Mutations in a nanobody designed against a bacterial anti-sigma factor antagonist

The target is a bacterial anti-sigma factor antagonist.

Target sequence: MATVNVEQTQQGVVLKIDGRFDFNLHGEFRDAYEGALRENEPAKFIIDMAGTEYMDSSALGMLLILRDRLGCNSNRQVIVNCNKDILEILQVSNFDKLFTIQ

Starting nanobody, numbered sequentially like the target: EVQLVESGGGVVQPGGSLRLSCVASRITSRLKFMAWYRQTPGNQRDWLATIAAEDGKIYADSVKGRFTVSRDNAKNTVYLQMNSLRPEDTALYYCRDLLHAYWGQGTLVTVSS

In silico complex, binder last:
């Protein structure tokens, strides 16, 4: 079962996505970043995909909704720790032009 | 360079249905990631639904089960089918091209008896 875990850090808010990043995670993902915005208005969100096993087009859509919520500012969203398959999906979809991917 | 035009809004009784359309003109890319939002006076825009590149669909909890997003690429059109409408669904409804950050002008939906 997939989860979103929220961690506050000095660099920003980390959203750790474990398992399948697909349409079933949408509510939890949205609640996580909306909750963080209400509490702190963090300078940056770090989307940590170290535990992410799978990602589909619904997940890409969710990332775009967050980007829209943050004002389409690429400095406010960083995607980290992608496995090879997820990185390829992001690159084929040109998300490396919209997000910082480390 | 892209214009999004919403239509299909109107006045409807509680429990009724409406189908909103969002036609994209002068598209230089496919309608891969399209979303519907709504806004009431004095409030920020609320995300409602997104249809992704391979027809992946996600919905806000407030509309899940009542609203359905769909797409007709041949017509460059995205739809929002709204069923079981409630007075709290009264709002200005916008479509948005999430990939290119475009907005439409909005179409008004009023649900009242």
């Amino acid at each position: 079962m997939a989860t979103v875990n929220v961690e506050q850090t000095q660099q920003g808010v980390v959203l750790k996505i474990d398992g399948r990043f697909d349409f079933n995670l949408h509510g939890e993902f949205r609640d996580a970043y909306e909750g963080a915005l209400r509490e702190n208005e963090p300078a940056k969100f770090i989307i940590d995909m170290a535990g992410t096993e799978y990602m589909d087009s619904s997940a890409l859509g969710m990332l775009l909704i967050l980007r829209d919520r943050l004002g389409c500012n690429s400095n406010r969203q960083v995607i980290v720790n992608c496995n090879k398959d997820i990185l390829e999906i992001l690159q084929v979809s040109n998300f490396d032009k919209l997000f910082t991917i480390q | 360079e892209v214009q999004l035009v919403e239509s299909g809004g109107g006045v409807v009784q509680p429990g009724g249905s409406l189908r909103l359309s969002c036609v994209a003109s002068r598209i230089t890319s496919r309608l891969k990631f399209m979303a519907w939002y709504r806004q009431t006076p004095g409030n920020q825009r609320d995300w409602l639904a997104t249809i992704a590149a391979e027809d992946g669909k996600i919905y806000a909890d407030s509309v899940k089960g009542r609203f359905t997003v769909s797409r007709d690429n041949a017509k460059n059109t995205v739809y929002l089918q709204m069923n079981s409408l409630r007075p709290e669904d009264t709002a200005l409804y916008y479509c948005r091209d999430l990939l290119h950050a475009y907005w439409g002008q909005g179409t008004l939906v009023t649900v009242s008896s």

All structures and outcomes here are computed predictions, and none has been tested in the laboratory.

(1) The first mutant carries Y59R, in the binder's CDR2, where Y59 makes a backbone hydrogen bond to target H26. It ranks level with the starting design, which remains the incumbent, the best design so far. R59 keeps the same bond, probably because a main-chain contact depends little on the side chain.

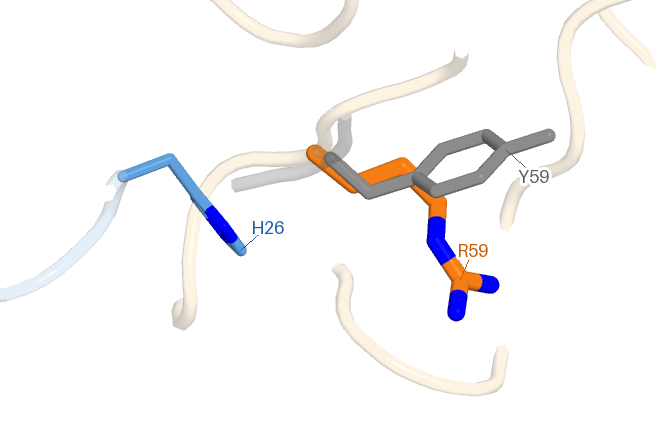
Y59R near target H26, with the old side chain in gray, the new one in orange and target residues in blue. Each close-up shows one of several predicted models, with close polar atoms joined by dashes; a bond that most other predictions lack is treated as absent in the text.

(2) In F33T+T50N, the binder's CDR1 residue F33 normally rests on target L60, G61 and L64, while T50 in CDR2 grazes target I65. The mutant ranks far lower, and no reliable binding position is predicted. Threonine probably cannot cover this nonpolar surface as a phenyl ring does, but the polar asparagine may share the blame.

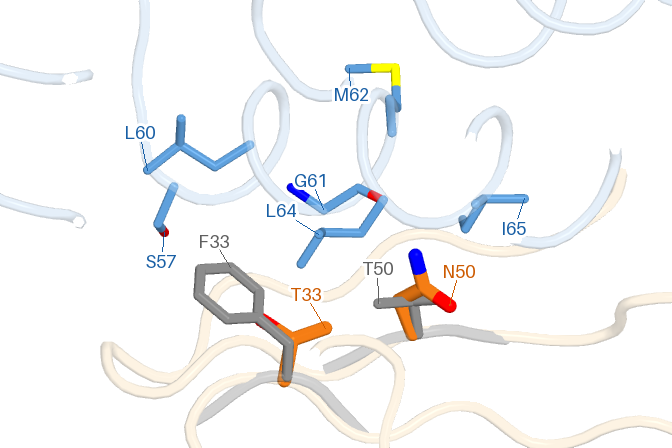
F33T+T50N laid onto the earlier pose, with target L60, G61, L64 and I65.

(3) R96L replaces a binder CDR3 arginine that lies against target D68 and forms a salt bridge with it. This mutant underperforms badly in silico and cannot be placed on the target with confidence. Leucine offers the carboxylate neither a positive charge nor a hydrogen bond, so the ion pair appears to be an anchor.

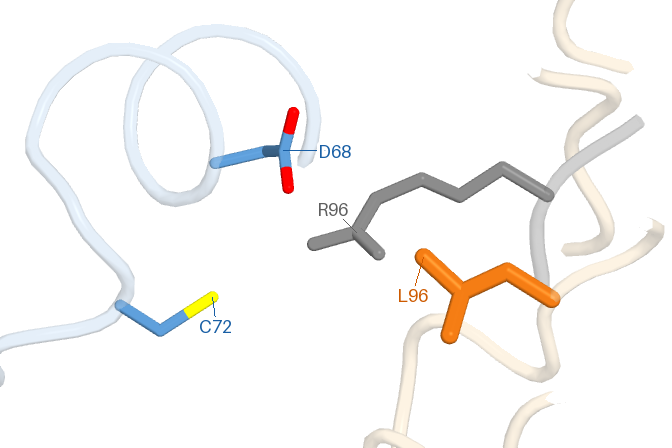
R96L beside target D68 and C72.

(4) A53L+K57D alters two peripheral CDR2 residues: binder A53 brushes target S57, and binder K57 brushes target F23 and S58. The mutant comes out ahead in the prediction and becomes the incumbent. The new side chains remain marginal, with L53 near target S57 and D57 near target F23, but their neighbours' contacts change. Binder E54 gains a backbone hydrogen bond to target S57, binder D55 settles against target D56 despite their like charges, and binder A52 no longer rests on target S57. The gain may come from a reseated loop, and neither mutation can be credited alone.

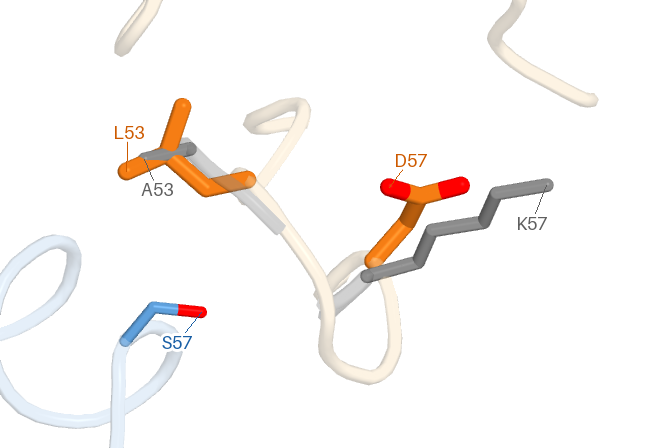
A53L+K57D near target S57.

(5) Binder L98, in CDR3, sits against target L64 and D68, and the next mutant is L98F. It ranks far below the incumbent, with no dependable model of the complex. Phenylalanine is also hydrophobic, so the likely problem is shape: a larger, rigid ring may not fit against this helix.

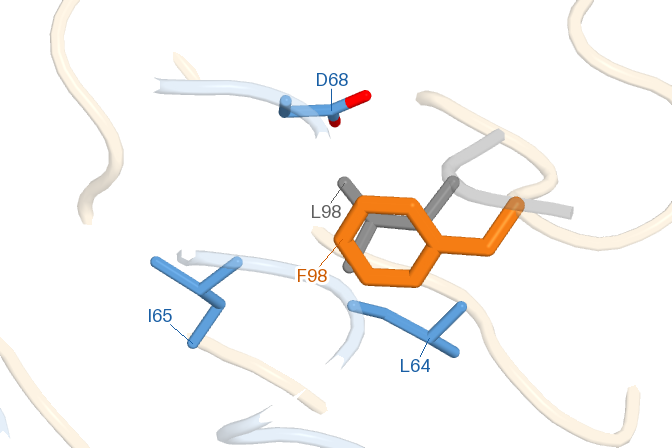
L98F with target L64, I65 and D68.

(6) F33E+R96Y changes both the binder ring that covers target L60, G61 and L64 and the arginine paired with target D68. The mutant comes out far behind in the prediction, and its placement is uncertain. Glutamate would bring a charge onto a nonpolar patch, and tyrosine cannot make the salt bridge. Since R96L alone was very damaging, this result says little about position 33 itself.

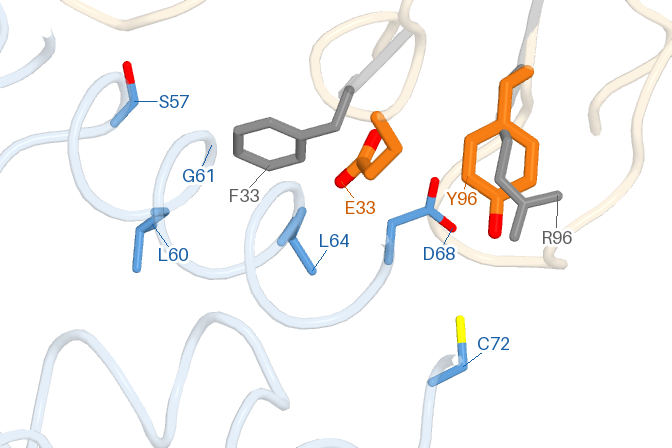
F33E+R96Y laid onto the earlier pose, with target L60, G61, L64 and D68.

(7) L53M exchanges a binder leucine that only skims target S57. The ranking is essentially unchanged, and the incumbent keeps L53. Methionine skims the same serine, suggesting that this edge position does not distinguish between two hydrophobic side chains of similar size.

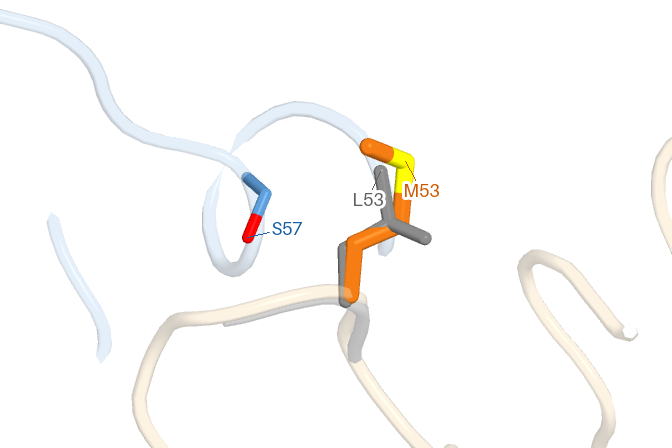
L53M near target S57.

(8) L99D acts on a binder CDR3 leucine that leans on target L64. The mutant underperforms by a wide margin in silico, and the prediction settles on no trustworthy arrangement. Aspartate removes a leucine-to-leucine contact and would be costly to shield from water against a nonpolar side chain, which plausibly explains the drop.

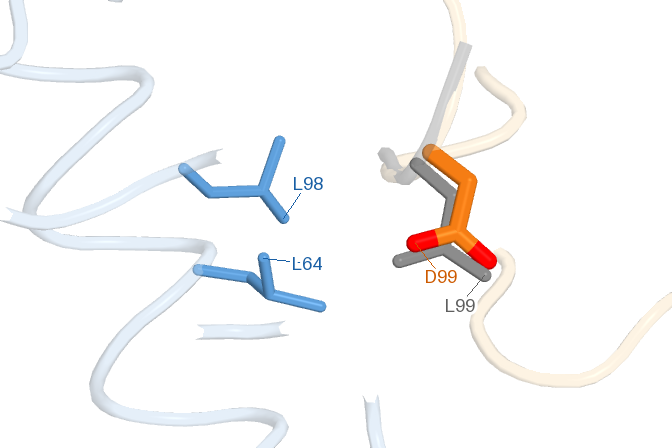
L99D laid onto the earlier pose, with the target's L64 and L98.

(9) Binder I58, in CDR2, contacts target F23, H26 and I65, and I58L swaps it for its isomer. The mutant outperforms the incumbent in silico and replaces it, so A53L+K57D+I58L is carried forward. L58 keeps the earlier contacts and also reaches target G61 and M62. Leucine branches farther from the backbone than isoleucine, which seems to let it fill this largely hydrophobic site more completely.

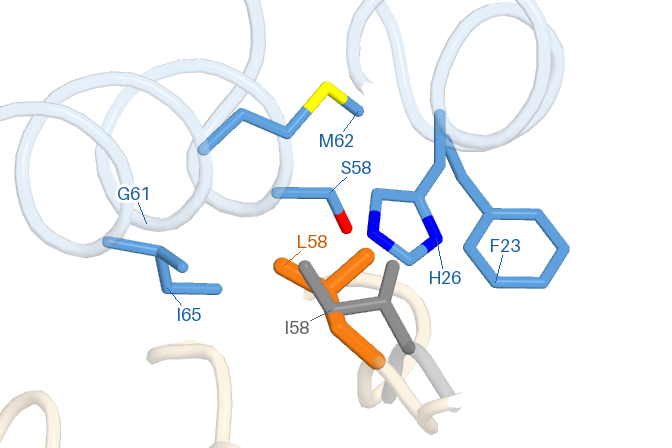
I58L with target F23, H26, G61, M62 and I65.

(10) A52G+D55G removes two CDR2 side chains. In the incumbent, binder A52 rests on target S58, while binder D55 lies against target D56 and hydrogen-bonds to target S57 through both backbone and side chain. The mutant ranks lower. G52 has no persistent contact, and G55 only grazes target S57. The backbone bonds from binder E54 to target S57 and from binder G56 to target S58 also disappear, as does the packing of binder T50 on target I65. Two added glycines may leave the loop too flexible to hold these contacts.

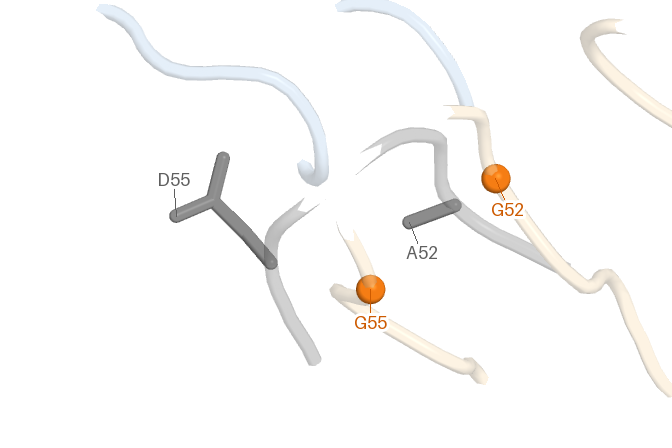
A52G+D55G, with the old binder laid onto the new pose and no target residue close enough to draw.

(11) In E54R+Y59H, the original binder E54 bonds through its backbone to target S57, and Y59 now has only slight contact with target H26. The pair comes out behind in the prediction. R54 retains the backbone bond and H59 remains at the fringe of target H26, so the contacts do not explain the loss.

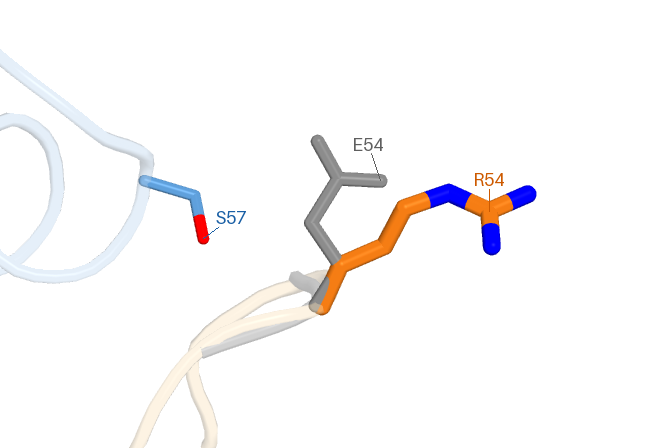
E54R near target S57.

(12) L98R returns to the binder leucine that sits against target L64 and D68. The mutant falls far lower in the ranking and yields no credible docked structure. Although arginine might be expected to pair with target D68, it is long and charged where leucine is compact and nonpolar. Together with L98F, this suggests a site with little room for a larger side chain.

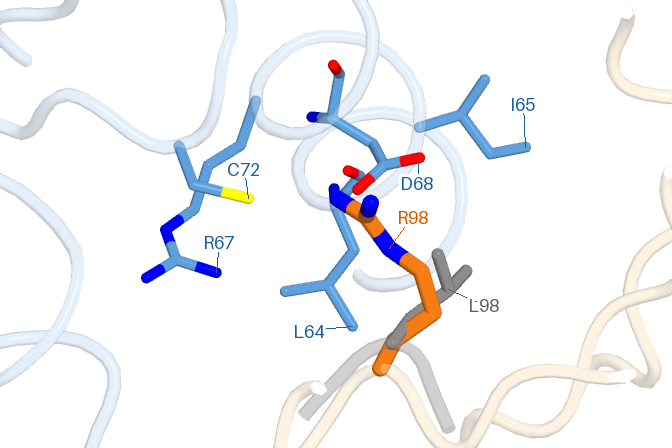
L98R laid onto the earlier pose, with target L64, I65, R67 and D68.

(13) E54R+Y59R again changes the binder glutamate whose backbone bonds to target S57 and the tyrosine at the edge of target H26. It underperforms the incumbent heavily in silico. Both arginines make only glancing contact, and R54 loses the backbone bond. Binder D55 shifts its backbone bond from target S57 to S58, binder G56 loses its bond to target S58, and binder L58 leaves target I65. CDR2 appears to have slipped. Y59R was neutral in the starting design, but this mutant ranks much lower while E54R+Y59H lost less, so the combination or the altered loop may matter.

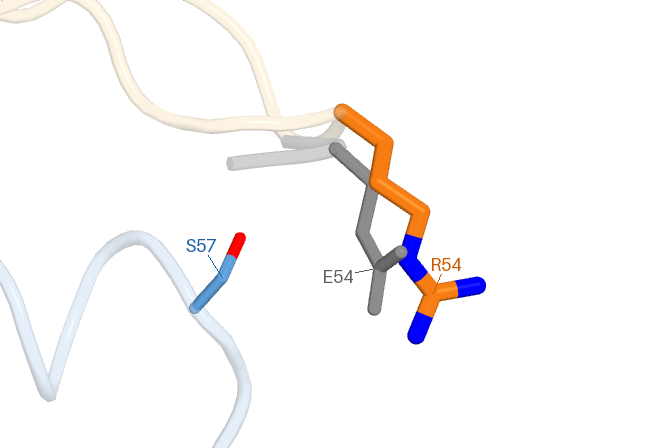
E54R, from the E54R+Y59R mutant, near target S57.

(14) D55G alone removes the binder aspartate that hydrogen-bonds to target S57 and lies close to target D56. The mutant ranks below the incumbent. G55 merely brushes target D56, S57 and S58, and binder T50 and L58 both lose their packing on target I65. The aspartate's hydrogen bonds, and perhaps its restraint on the backbone, apparently outweigh any repulsion from target D56. A52G is therefore not needed to produce a loss.

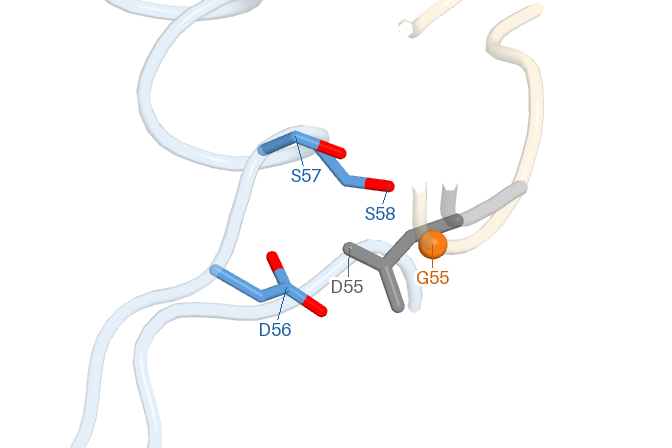
D55G with target D56, S57 and S58.

(15) L58A+L99N replaces two binder leucines: L58, which contacts target F23, H26, G61, M62 and I65, and L99, which leans on target L64. In the prediction the mutant finishes far behind, without a well-defined position on the target. Alanine would leave much of the first site empty, and asparagine would put a polar group against the second. Either could account for the result.

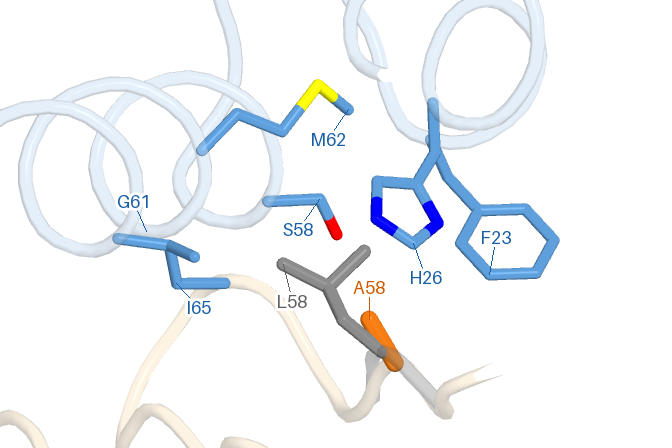
L58A laid onto the earlier pose, with target F23, H26, G61, M62 and I65.

(16) D57E+L58V lengthens binder D57, which grazes target F23, and shortens binder L58, which spans the site from target F23 to I65. The mutant ranks much lower. E57 makes no lasting contact, and V58 keeps only target H26. Binder T50 leaves target I65, binder E54 loses its bond to target S57, and binder D55 moves away from target D56. A backbone bond from binder Y59 to target H26 and packing of binder L98 on target I65 appear but do not compensate. Valine is probably too short for the site, although its effect is not separated from that of D57E.

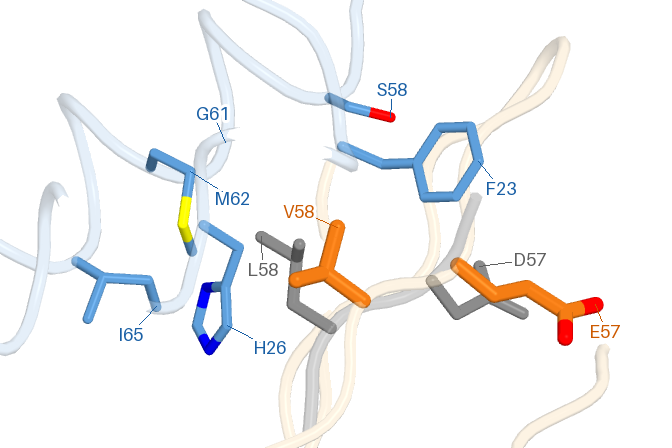
D57E+L58V with target F23, H26, G61, M62 and I65.

(17) R96Q+L98Y changes the binder's salt-bridge partner for target D68 and the nearby leucine that contacts target L64 and D68. The mutant underperforms severely in silico, and no binding geometry is predicted with confidence. Glutamine lacks arginine's charge and tyrosine is bulkier than leucine, so the result is consistent with the single mutants at both positions.

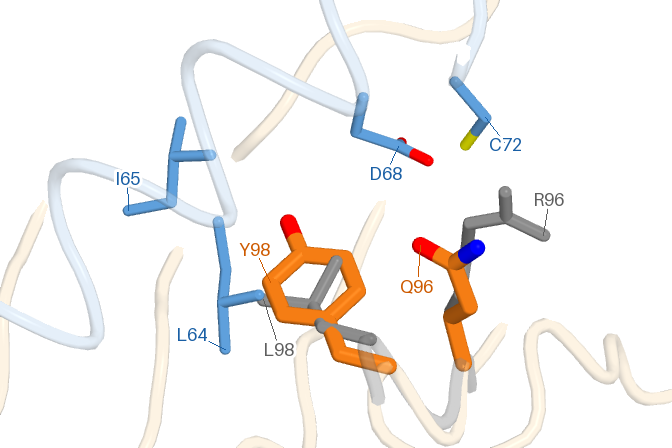
R96Q+L98Y laid onto the earlier pose, with target L64, I65 and D68.

The best design overall is A53L+K57D+I58L. It ranks far higher than the starting nanobody, and its predicted interface is moderately confident.

Final sequence: EVQLVESGGGVVQPGGSLRLSCVASRITSRLKFMAWYRQTPGNQRDWLATIALEDGDLYADSVKGRFTVSRDNAKNTVYLQMNSLRPEDTALYYCRDLLHAYWGQGTLVTVSS

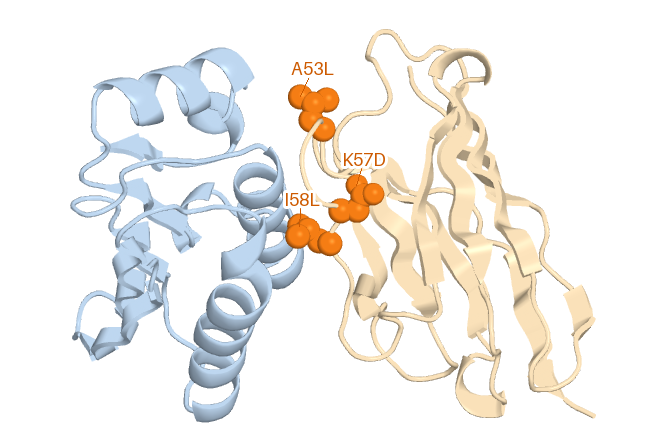
The final complex, with the target in pale blue, the binder in pale orange and the side chains that differ from the start as orange spheres.

The predictions favor a binder that covers the target's nonpolar helical surface with closely fitting side chains and supplies polar partners around it. The site formed by target F23, H26, G61, M62 and I65 prefers leucine to isoleucine at binder position 58. Target L64 is met by binder L98, L99 and F33, the last also covering target L60 and G61. The single mutants support leucine at 98 and 99, whereas the case for an aromatic ring at 33 rests on its contacts and on double mutants.

Among the polar contacts, the predictions favor arginine at binder position 96 to pair with target D68, and aspartate at 55 to hydrogen-bond with target S57, backed by main-chain bonds from binder E54 and G56 to target S57 and S58. Binder framework residues Y37, bonded to target D68, and W47, against target H26 and I65, also contribute contacts but were never varied. Binder position 53 tolerates methionine, and 59 tolerates arginine in the starting design.

The changes to avoid, on these predictions, are loss of the positive charge at binder position 96, larger side chains at 98, an acidic residue at 99 and glycine at 55. Smaller residues at 58, polar residues at 33 and arginine at 54 also look unfavorable, though each was tried only alongside another mutation.